# Side-chain swaps in an antibody Fv designed against a RelE/ParE family toxin

A helical glutamate, met by two heavy-chain loops of the starting antibody, marks the site on this target, a type II toxin-antitoxin system RelE/ParE family toxin from Caulobacteraceae. All structures and effects described here are computational predictions, not measurements.

Target sequence: MRRLDITARARRDTAAALRDSLRNFGPVAVDRYILLIEQAYADLCADPERPGARPDPEISPDLRLYPLRLSRMRVPPEDRVGRPRHIVAFRFDGATVRIVRLLHDGMDLPRRLG

Starting Fv: VH: EVQLVESGGGLVQPGGSLRLSCAASGFRFKISYMSWVRQAPGKGLEWVSVINSRRITNYADSVKGRFTISRHNSKNTLYLQMNSLRAEDTAVYYCARISVSERVWGQGTTVTVSS VL: DIVMTQSPSFLSASVGDRVTITCRASQGIDDMLAWYQQKPGKAPKLLIYAADYLSSGVPSRFSGSGSGTEFTLTISSLQPEDFATYYCQQDDIFSISTFGQGTKLEIK

The prefixes H: and L: denote the binder's heavy and light chains, and unprefixed residues belong to the target. Numbering is sequential along each chain and follows no antibody scheme. The glutamate, Glu38, initially touches H:Tyr33, H:Asn52 and H:Ser53, while much of the light-chain contact gathers around Arg19. Each step is compared with the parent sequence, the best design up to that point.

## Step 1: H:Asn52 to Arg and L:Tyr53 to Gln

H:Asn52 in CDR-H2, which rests against Glu38, becomes Arg. L:Tyr53 in CDR-L2, which lies on Arg19 and hydrogen-bonds to Arg23, becomes Gln. Predicted binding after these swaps is worse than that of the parent sequence. The variant has no reliable placement on the target, so the loss cannot be traced to either swap, and both are dropped.

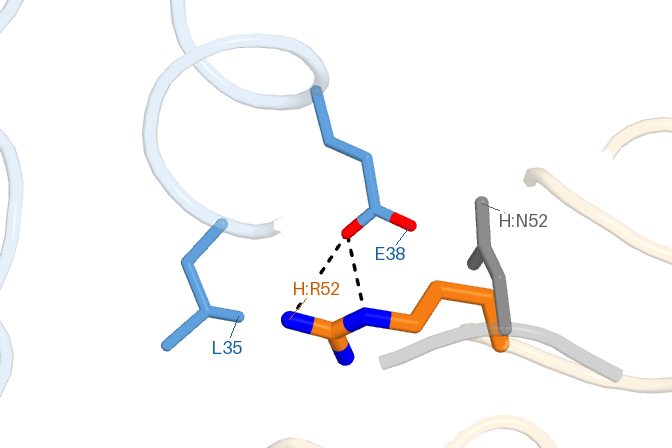
H:Asn52 to Arg near Leu35 and Glu38, with the old side chain in gray, the new one in orange and target residues in blue. These views use one predicted model apiece and draw its polar contacts as dashes; the text follows the consensus of the predictions, so the two can differ.

## Step 2: H:Val100 to Gln

Gln replaces H:Val100, a CDR-H3 residue in contact with Val30 on a target helix. Modelled binding worsens, and the swap is discarded. No dependable complex emerges, but a polar amide plausibly makes a poor partner for this nonpolar surface.

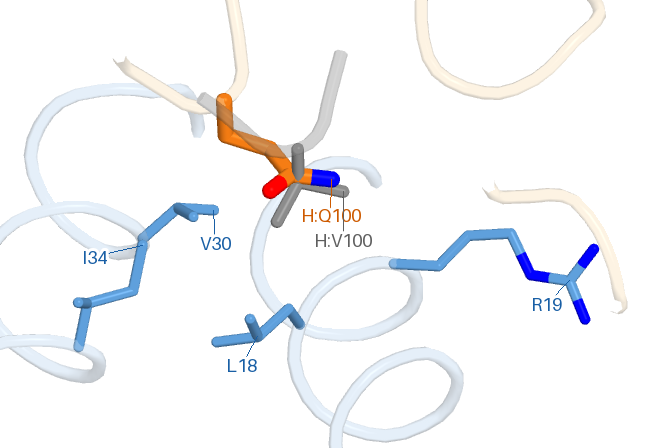
H:Val100 to Gln, with target Leu18, Arg19, Val30 and Ile34.

## Step 3: H:Arg28 to Tyr and L:Tyr53 to Phe

H:Arg28 in CDR-H1, salt-bridged to Asp79 in a target loop, becomes Tyr, while L:Tyr53, the partner of Arg19 and Arg23, becomes Phe. With both swaps, engagement is predicted to be impaired, and the parent sequence stands. The new contacts are uncertain. Tyr lacks the charge for the salt bridge and Phe lacks a hydrogen-bonding hydroxyl, so either could be responsible.

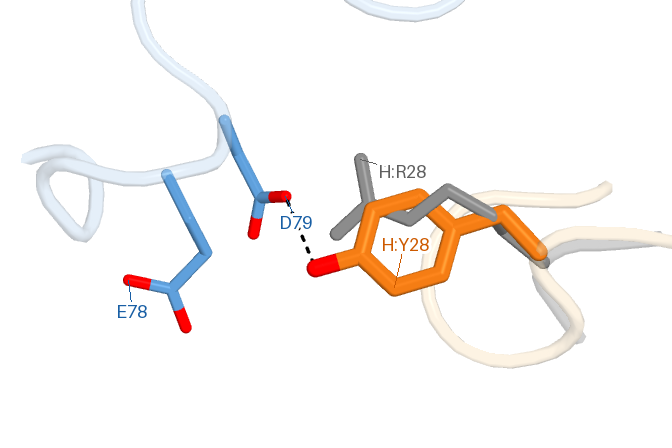
H:Arg28 to Tyr beside target Glu78 and Asp79.

## Step 4: H:Arg97 to Phe

H:Arg97, at the base of CDR-H3 and without lasting target contact, becomes Phe. The calculations indicate that this disfavors complex formation, so Arg stays. The binding geometry is unresolved, and direct contacts do not explain the loss. The arginine may help support the loop's shape.

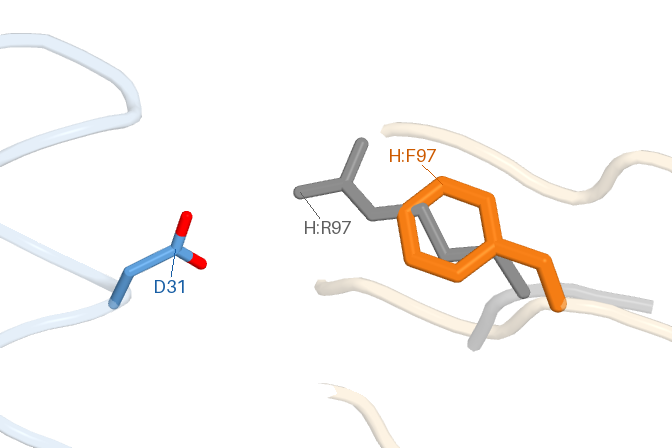
H:Arg97 to Phe, with target Asp31.

## Step 5: L:Ala50 to Leu

L:Ala50 in CDR-L2 sits against Arg19 and is enlarged to Leu. For this variant, computed binding is on par with that of the parent sequence. The leucine only grazes Arg19 and Leu22, suggesting that its extra bulk finds little to bury. It is not carried forward.

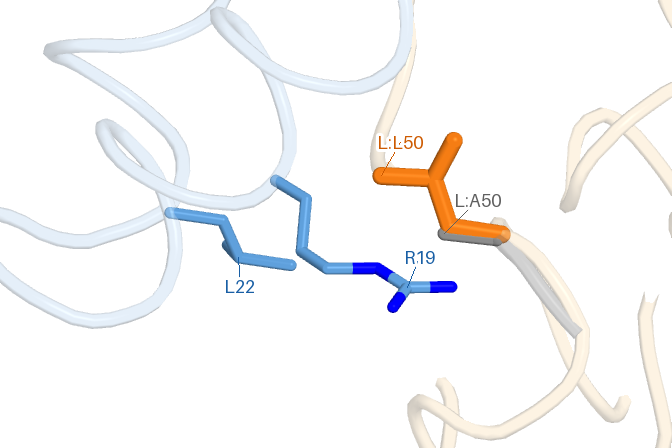
L:Ala50 to Leu near target Arg19 and Leu22, with the old binder superimposed on the new pose.

## Step 6: H:Ile56 to Phe

H:Ile56 in CDR-H2, which has no consistent contact with the target, becomes Phe. Predicted binding after the swap is better than that of the parent sequence, and the variant takes its place.

The ring packs against Met1, the strand residue Leu4, and Ala42 and Cys45 on a helix. Elsewhere, L:Phe94 gains contact with Ile37. The larger aromatic side chain probably reaches a hydrophobic patch that isoleucine leaves uncovered.

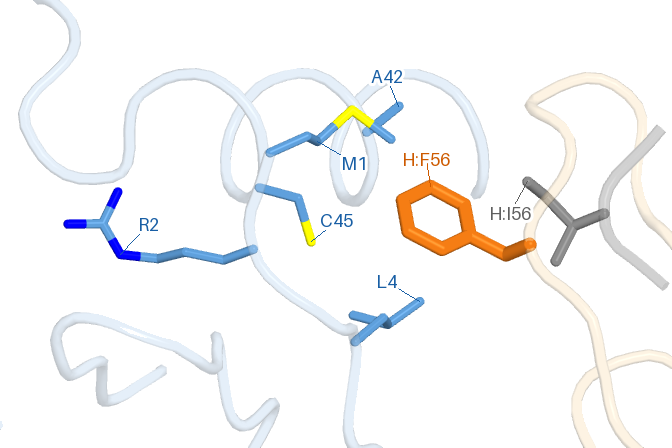
H:Ile56 to Phe among target Met1, Arg2, Leu4, Ala42 and Cys45.

## Step 7: H:Arg54 to Gly

In the parent sequence, which now carries H:Phe56, H:Arg54 of CDR-H2 lies along Glu38 and Ala42. With Gly in its place, modelled binding worsens sharply, and the swap is rejected. The model cannot place this variant with confidence. Glycine removes all side-chain packing and may also loosen the loop.

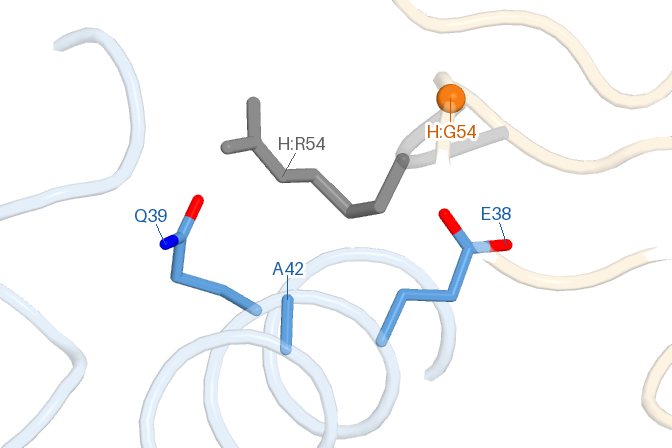
H:Arg54 to Gly, overlaid on the earlier design's pose, with target Glu38, Gln39 and Ala42.

## Step 8: H:Asn52 to Arg

H:Asn52, still against Glu38, becomes Arg, this time as a single swap. Engagement is predicted to be severely impaired, and Asn is retained. No trustworthy bound arrangement results. Although a positive charge near Glu38 looks complementary, this position may lack room for so long a side chain.

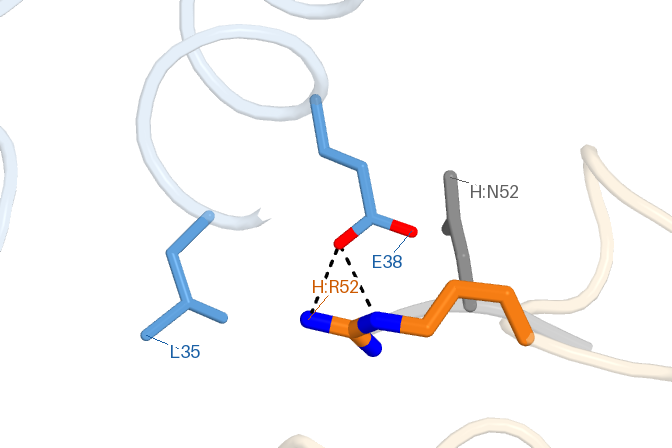
H:Asn52 to Arg, with target Leu35 and Glu38.

## Step 9: H:Val100 to His

His replaces H:Val100, which touches Val30 and now also makes a backbone hydrogen bond to target Asp31. The calculations indicate that the swap strongly disfavors complex formation, and it is dropped. Its contacts cannot be assigned. Taken with the Gln result, this suggests that the surface around Val30 accepts polar side chains poorly.

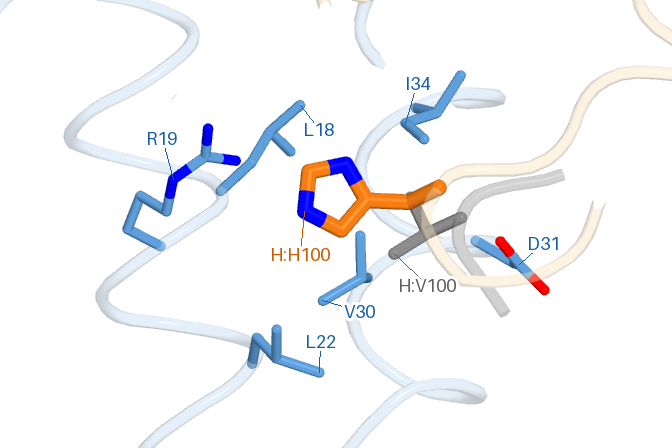
H:Val100 to His amid target Leu18, Arg19, Leu22, Val30, Asp31 and Ile34.

## Step 10: H:Ser99 to Asp

H:Ser99 in CDR-H3, in only glancing contact with target Asp31, becomes Asp. This variant's computed binding is far weaker than that of the parent sequence, so Ser remains. There is no well-defined complex to inspect, but repulsion between neighboring carboxylates is a likely cause.

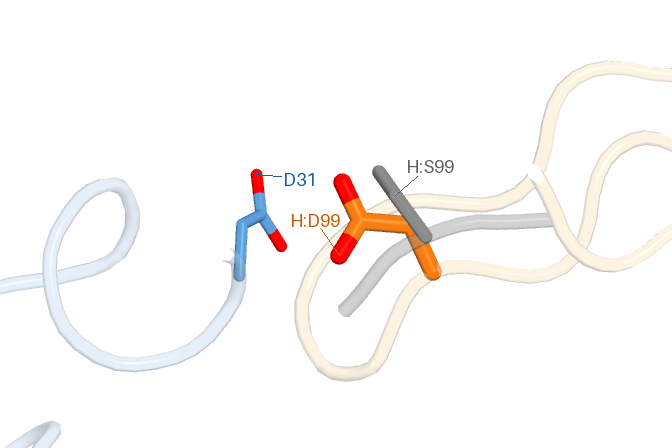
H:Ser99 to Asp beside target Asp31.

## Step 11: H:Arg54 to Gln

H:Arg54, in contact with Glu38 and Ala42, now becomes Gln. Predicted binding is far better than that of the parent sequence, and H:Gln54 is carried forward with H:Phe56.

Glutamine keeps both contacts and also packs against Gln39 and hydrogen-bonds to it. Read alongside the Gly result, this suggests that the position needs a side chain to cover the helix, and that a neutral amide fits better than a long, charged group. The hydrogen bond may not be the whole explanation, since H:Arg54 also makes one to Gln39 in the starting design.

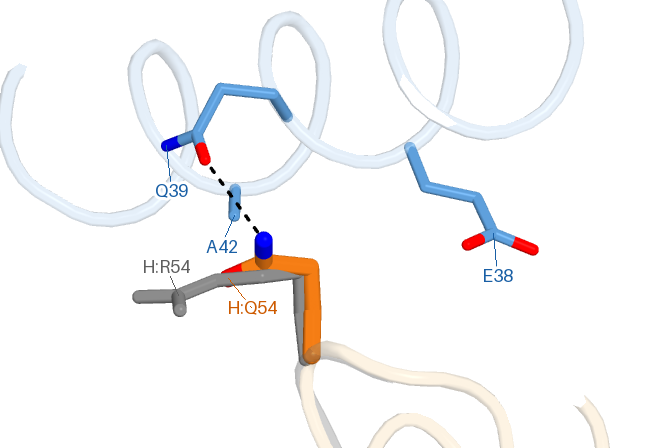
H:Arg54 to Gln against target Glu38, Gln39 and Ala42.

## Step 12: H:Arg28 to Lys

Lys replaces H:Arg28, which in this parent sequence forms salt bridges with Glu78 and Asp79. Modelled binding holds. Lysine pairs with the same acidic residues, so positive charge appears to matter more here than the shape of the group carrying it. With nothing gained, Arg is kept.

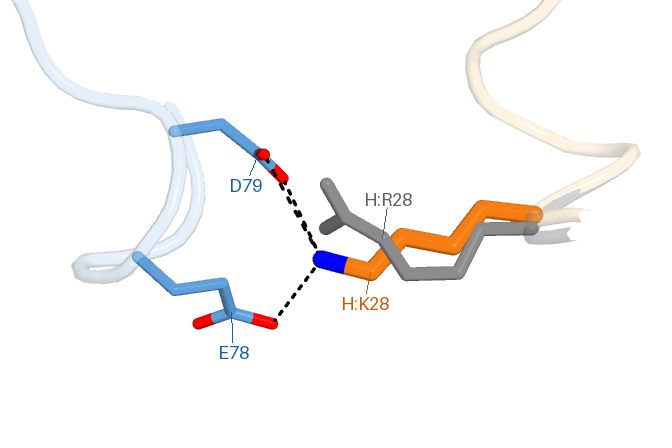
H:Arg28 to Lys, with target Glu78 and Asp79.

## Step 13: H:Val100 to Phe

H:Val100, now touching Pro27 and Val30 and bonded through the backbone to target Asp31, becomes Phe. Engagement is predicted to be preserved, and the parent sequence is unchanged.

The backbone hydrogen bond and the Val30 contact persist, while the ring trades Pro27 for Leu18, Leu22 and Ile34. This wider reach brings no clear advantage. It does imply that polarity, more than size, underlies the losses with Gln and His.

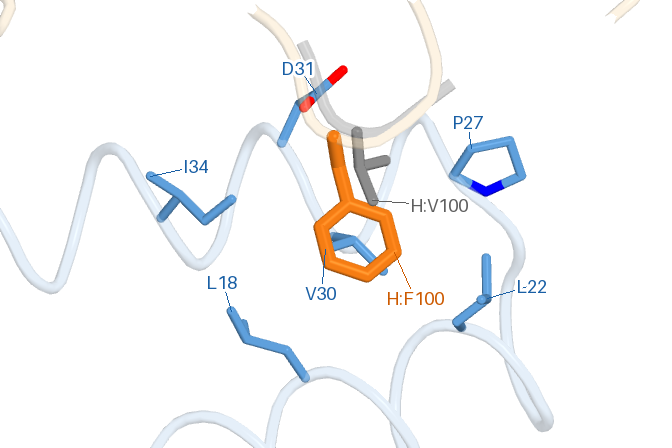
H:Val100 to Phe among target Leu18, Leu22, Pro27, Val30, Asp31 and Ile34.

## Step 14: H:Tyr33 to Arg and H:Val100 to Phe

H:Tyr33 in CDR-H1, which by now only brushes Glu38, becomes Arg. H:Val100, next to Pro27, Val30 and target Asp31, again becomes Phe. The calculations indicate that the pair strongly favors complex formation, and both swaps enter the parent sequence.

H:Arg33 forms a salt bridge with Glu38, and H:Phe100 covers Leu22, Val30 and Ile34 while keeping the backbone hydrogen bond. Further contacts appear between H:Phe56 and Tyr41, L:Asp30 and Ala15, and L:Ile93 and Leu18.

Because H:Phe100 alone is neutral, the gain points to H:Arg33, though it may depend on having both. Position H:33 seems to offer arginine an approach to Glu38 that H:52 does not.

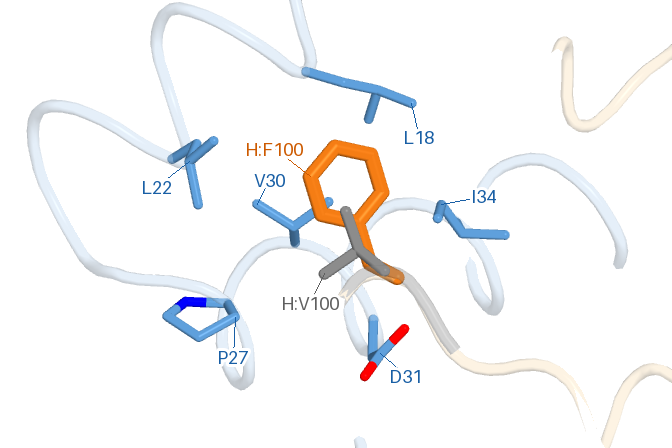
H:Val100 to Phe in the double swap, with target Leu18, Leu22, Pro27, Val30, Asp31 and Ile34.

## Step 15: H:Ser101 to Arg and L:Ile93 to Leu

H:Ser101 in CDR-H3, which rests on Pro27, becomes Arg, and L:Ile93 in CDR-L3, which meets Leu18 and Ile34, becomes Leu. This variant's computed binding matches that of the parent sequence, and neither swap is adopted.

H:Arg101 touches Pro27 and Val28 and forms a salt bridge with target Asp31, whereas L:Leu93 keeps only slight contact with Ile34. H:Phe56 exchanges Tyr41 for Met1, L:Tyr49 gains Pro27 and L:Phe94 gains Ile34. Arg19, however, loses its backbone hydrogen bond with L:Ala50 and its salt bridge with L:Asp52. The gains and losses may simply cancel.

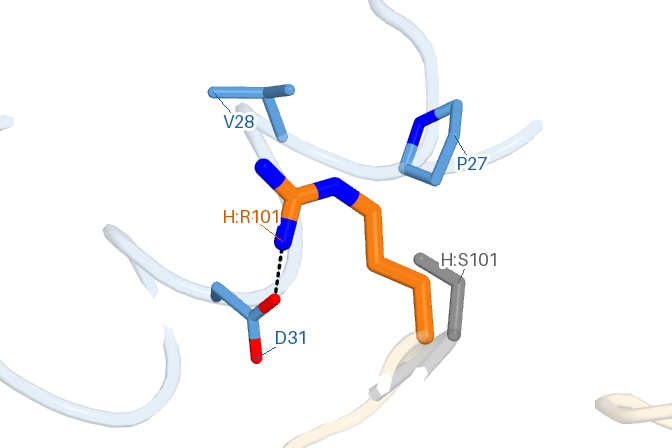
H:Ser101 to Arg near target Pro27, Val28 and Asp31.

## Step 16: L:Asp30 to Asn

L:Asp30 in CDR-L1, which sits against Ala15, becomes its neutral counterpart, Asn. Predicted binding is on par with that of the parent sequence, which is kept.

Asparagine retains Ala15 and adds Arg12, so the charge here seems dispensable. L:Asp92 gains packing against Arg11, and contact with Leu18 passes from L:Ile93 to H:Phe100. The salt bridge from H:Arg33 to Glu38 also disappears, a caution against crediting the gain in step 14 to that bond alone.

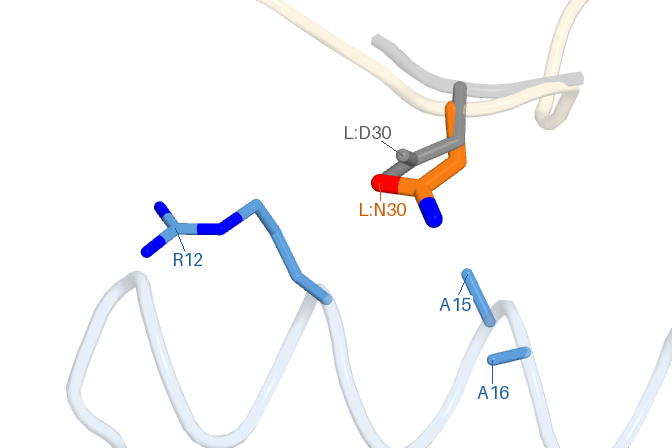
L:Asp30 to Asn beside target Arg12, Ala15 and Ala16.

## Step 17: L:Asp31 to Asn and L:Asp92 to Gly

L:Asp31 in CDR-L1, packed against and salt-bridged to Arg19, becomes Asn. L:Asp92 in CDR-L3, salt-bridged to Arg11, becomes Gly. Modelled binding holds, and the swaps are not carried forward.

L:Asn31 still touches Arg19, while L:Gly92 makes no lasting contact. Arg19 loses its bonds to L:Ala50 and L:Asp52 but gains a salt bridge with L:Asp30. Nearby acidic residues may therefore be able to stand in for one another around this arginine.

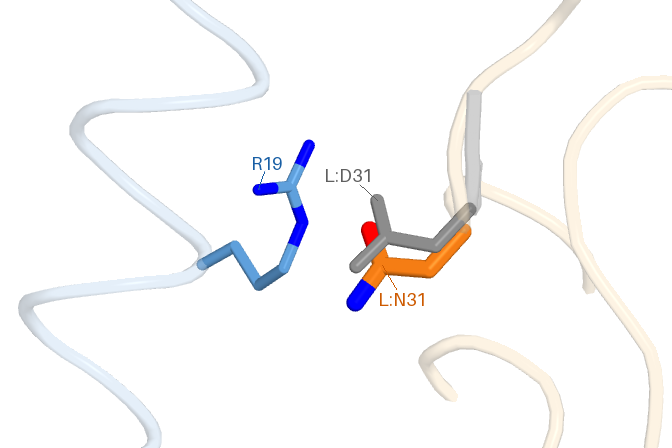
L:Asp31 to Asn, with target Arg19.

## The resulting design

The best design is that of step 14, which carries H:Tyr33 to Arg, H:Arg54 to Gln, H:Ile56 to Phe and H:Val100 to Phe with the original light chain. Its predicted binding is far better than that of the starting Fv, and its interface is modelled with confidence.

Final Fv: VH: EVQLVESGGGLVQPGGSLRLSCAASGFRFKISRMSWVRQAPGKGLEWVSVINSQRFTNYADSVKGRFTISRHNSKNTLYLQMNSLRAEDTAVYYCARISFSERVWGQGTTVTVSS VL: DIVMTQSPSFLSASVGDRVTITCRASQGIDDMLAWYQQKPGKAPKLLIYAADYLSSGVPSRFSGSGSGTEFTLTISSLQPEDFATYYCQQDDIFSISTFGQGTKLEIK

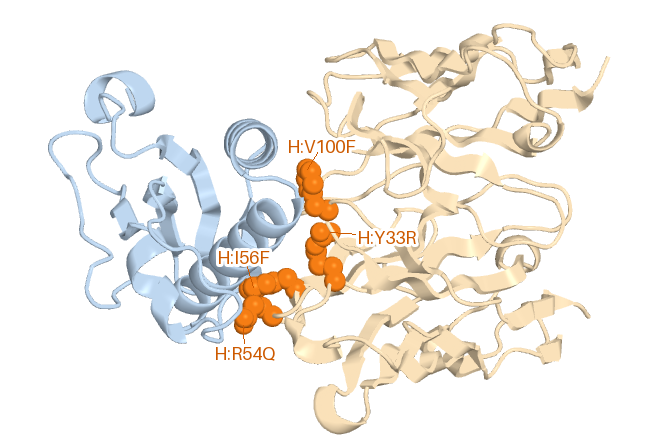
The whole final complex, with the target in pale blue, the binder in pale orange and the side chains that differ from the start as orange spheres.

## What this target wants from a binder

The predictions favor a heavy chain fitted closely around Glu38, with Arg at H:33, the compact polar residues H:Asn52 and H:Ser53, and Gln at H:54 reaching Gln39. They also favor covering two hydrophobic patches. An aromatic ring at H:56 suits the one formed by Leu4, Tyr41, Ala42 and Cys45. The one around Val30 takes Val or Phe at H:100, although only Phe is assessed together with H:Arg33. At H:28, either Arg or Lys complements Glu78 and Asp79.

On the light chain, the favored design places hydrophobic L:Ile93 and L:Phe94 against the surface around Ile34 and Ile37, tyrosines against Leu22, and aspartates near Arg11 and Arg19. Several of those aspartates can be replaced at no clear predicted cost.

The predictions argue against polar Gln or His at H:100, an acid at H:99 facing target Asp31, Gly at H:54, and Phe in place of H:Arg97, even though that arginine makes no lasting target contact. They also reward complementary charge only where it appears to fit: near Glu38, arginine is favored at H:33, is outdone by glutamine at H:54, and is best avoided at H:52.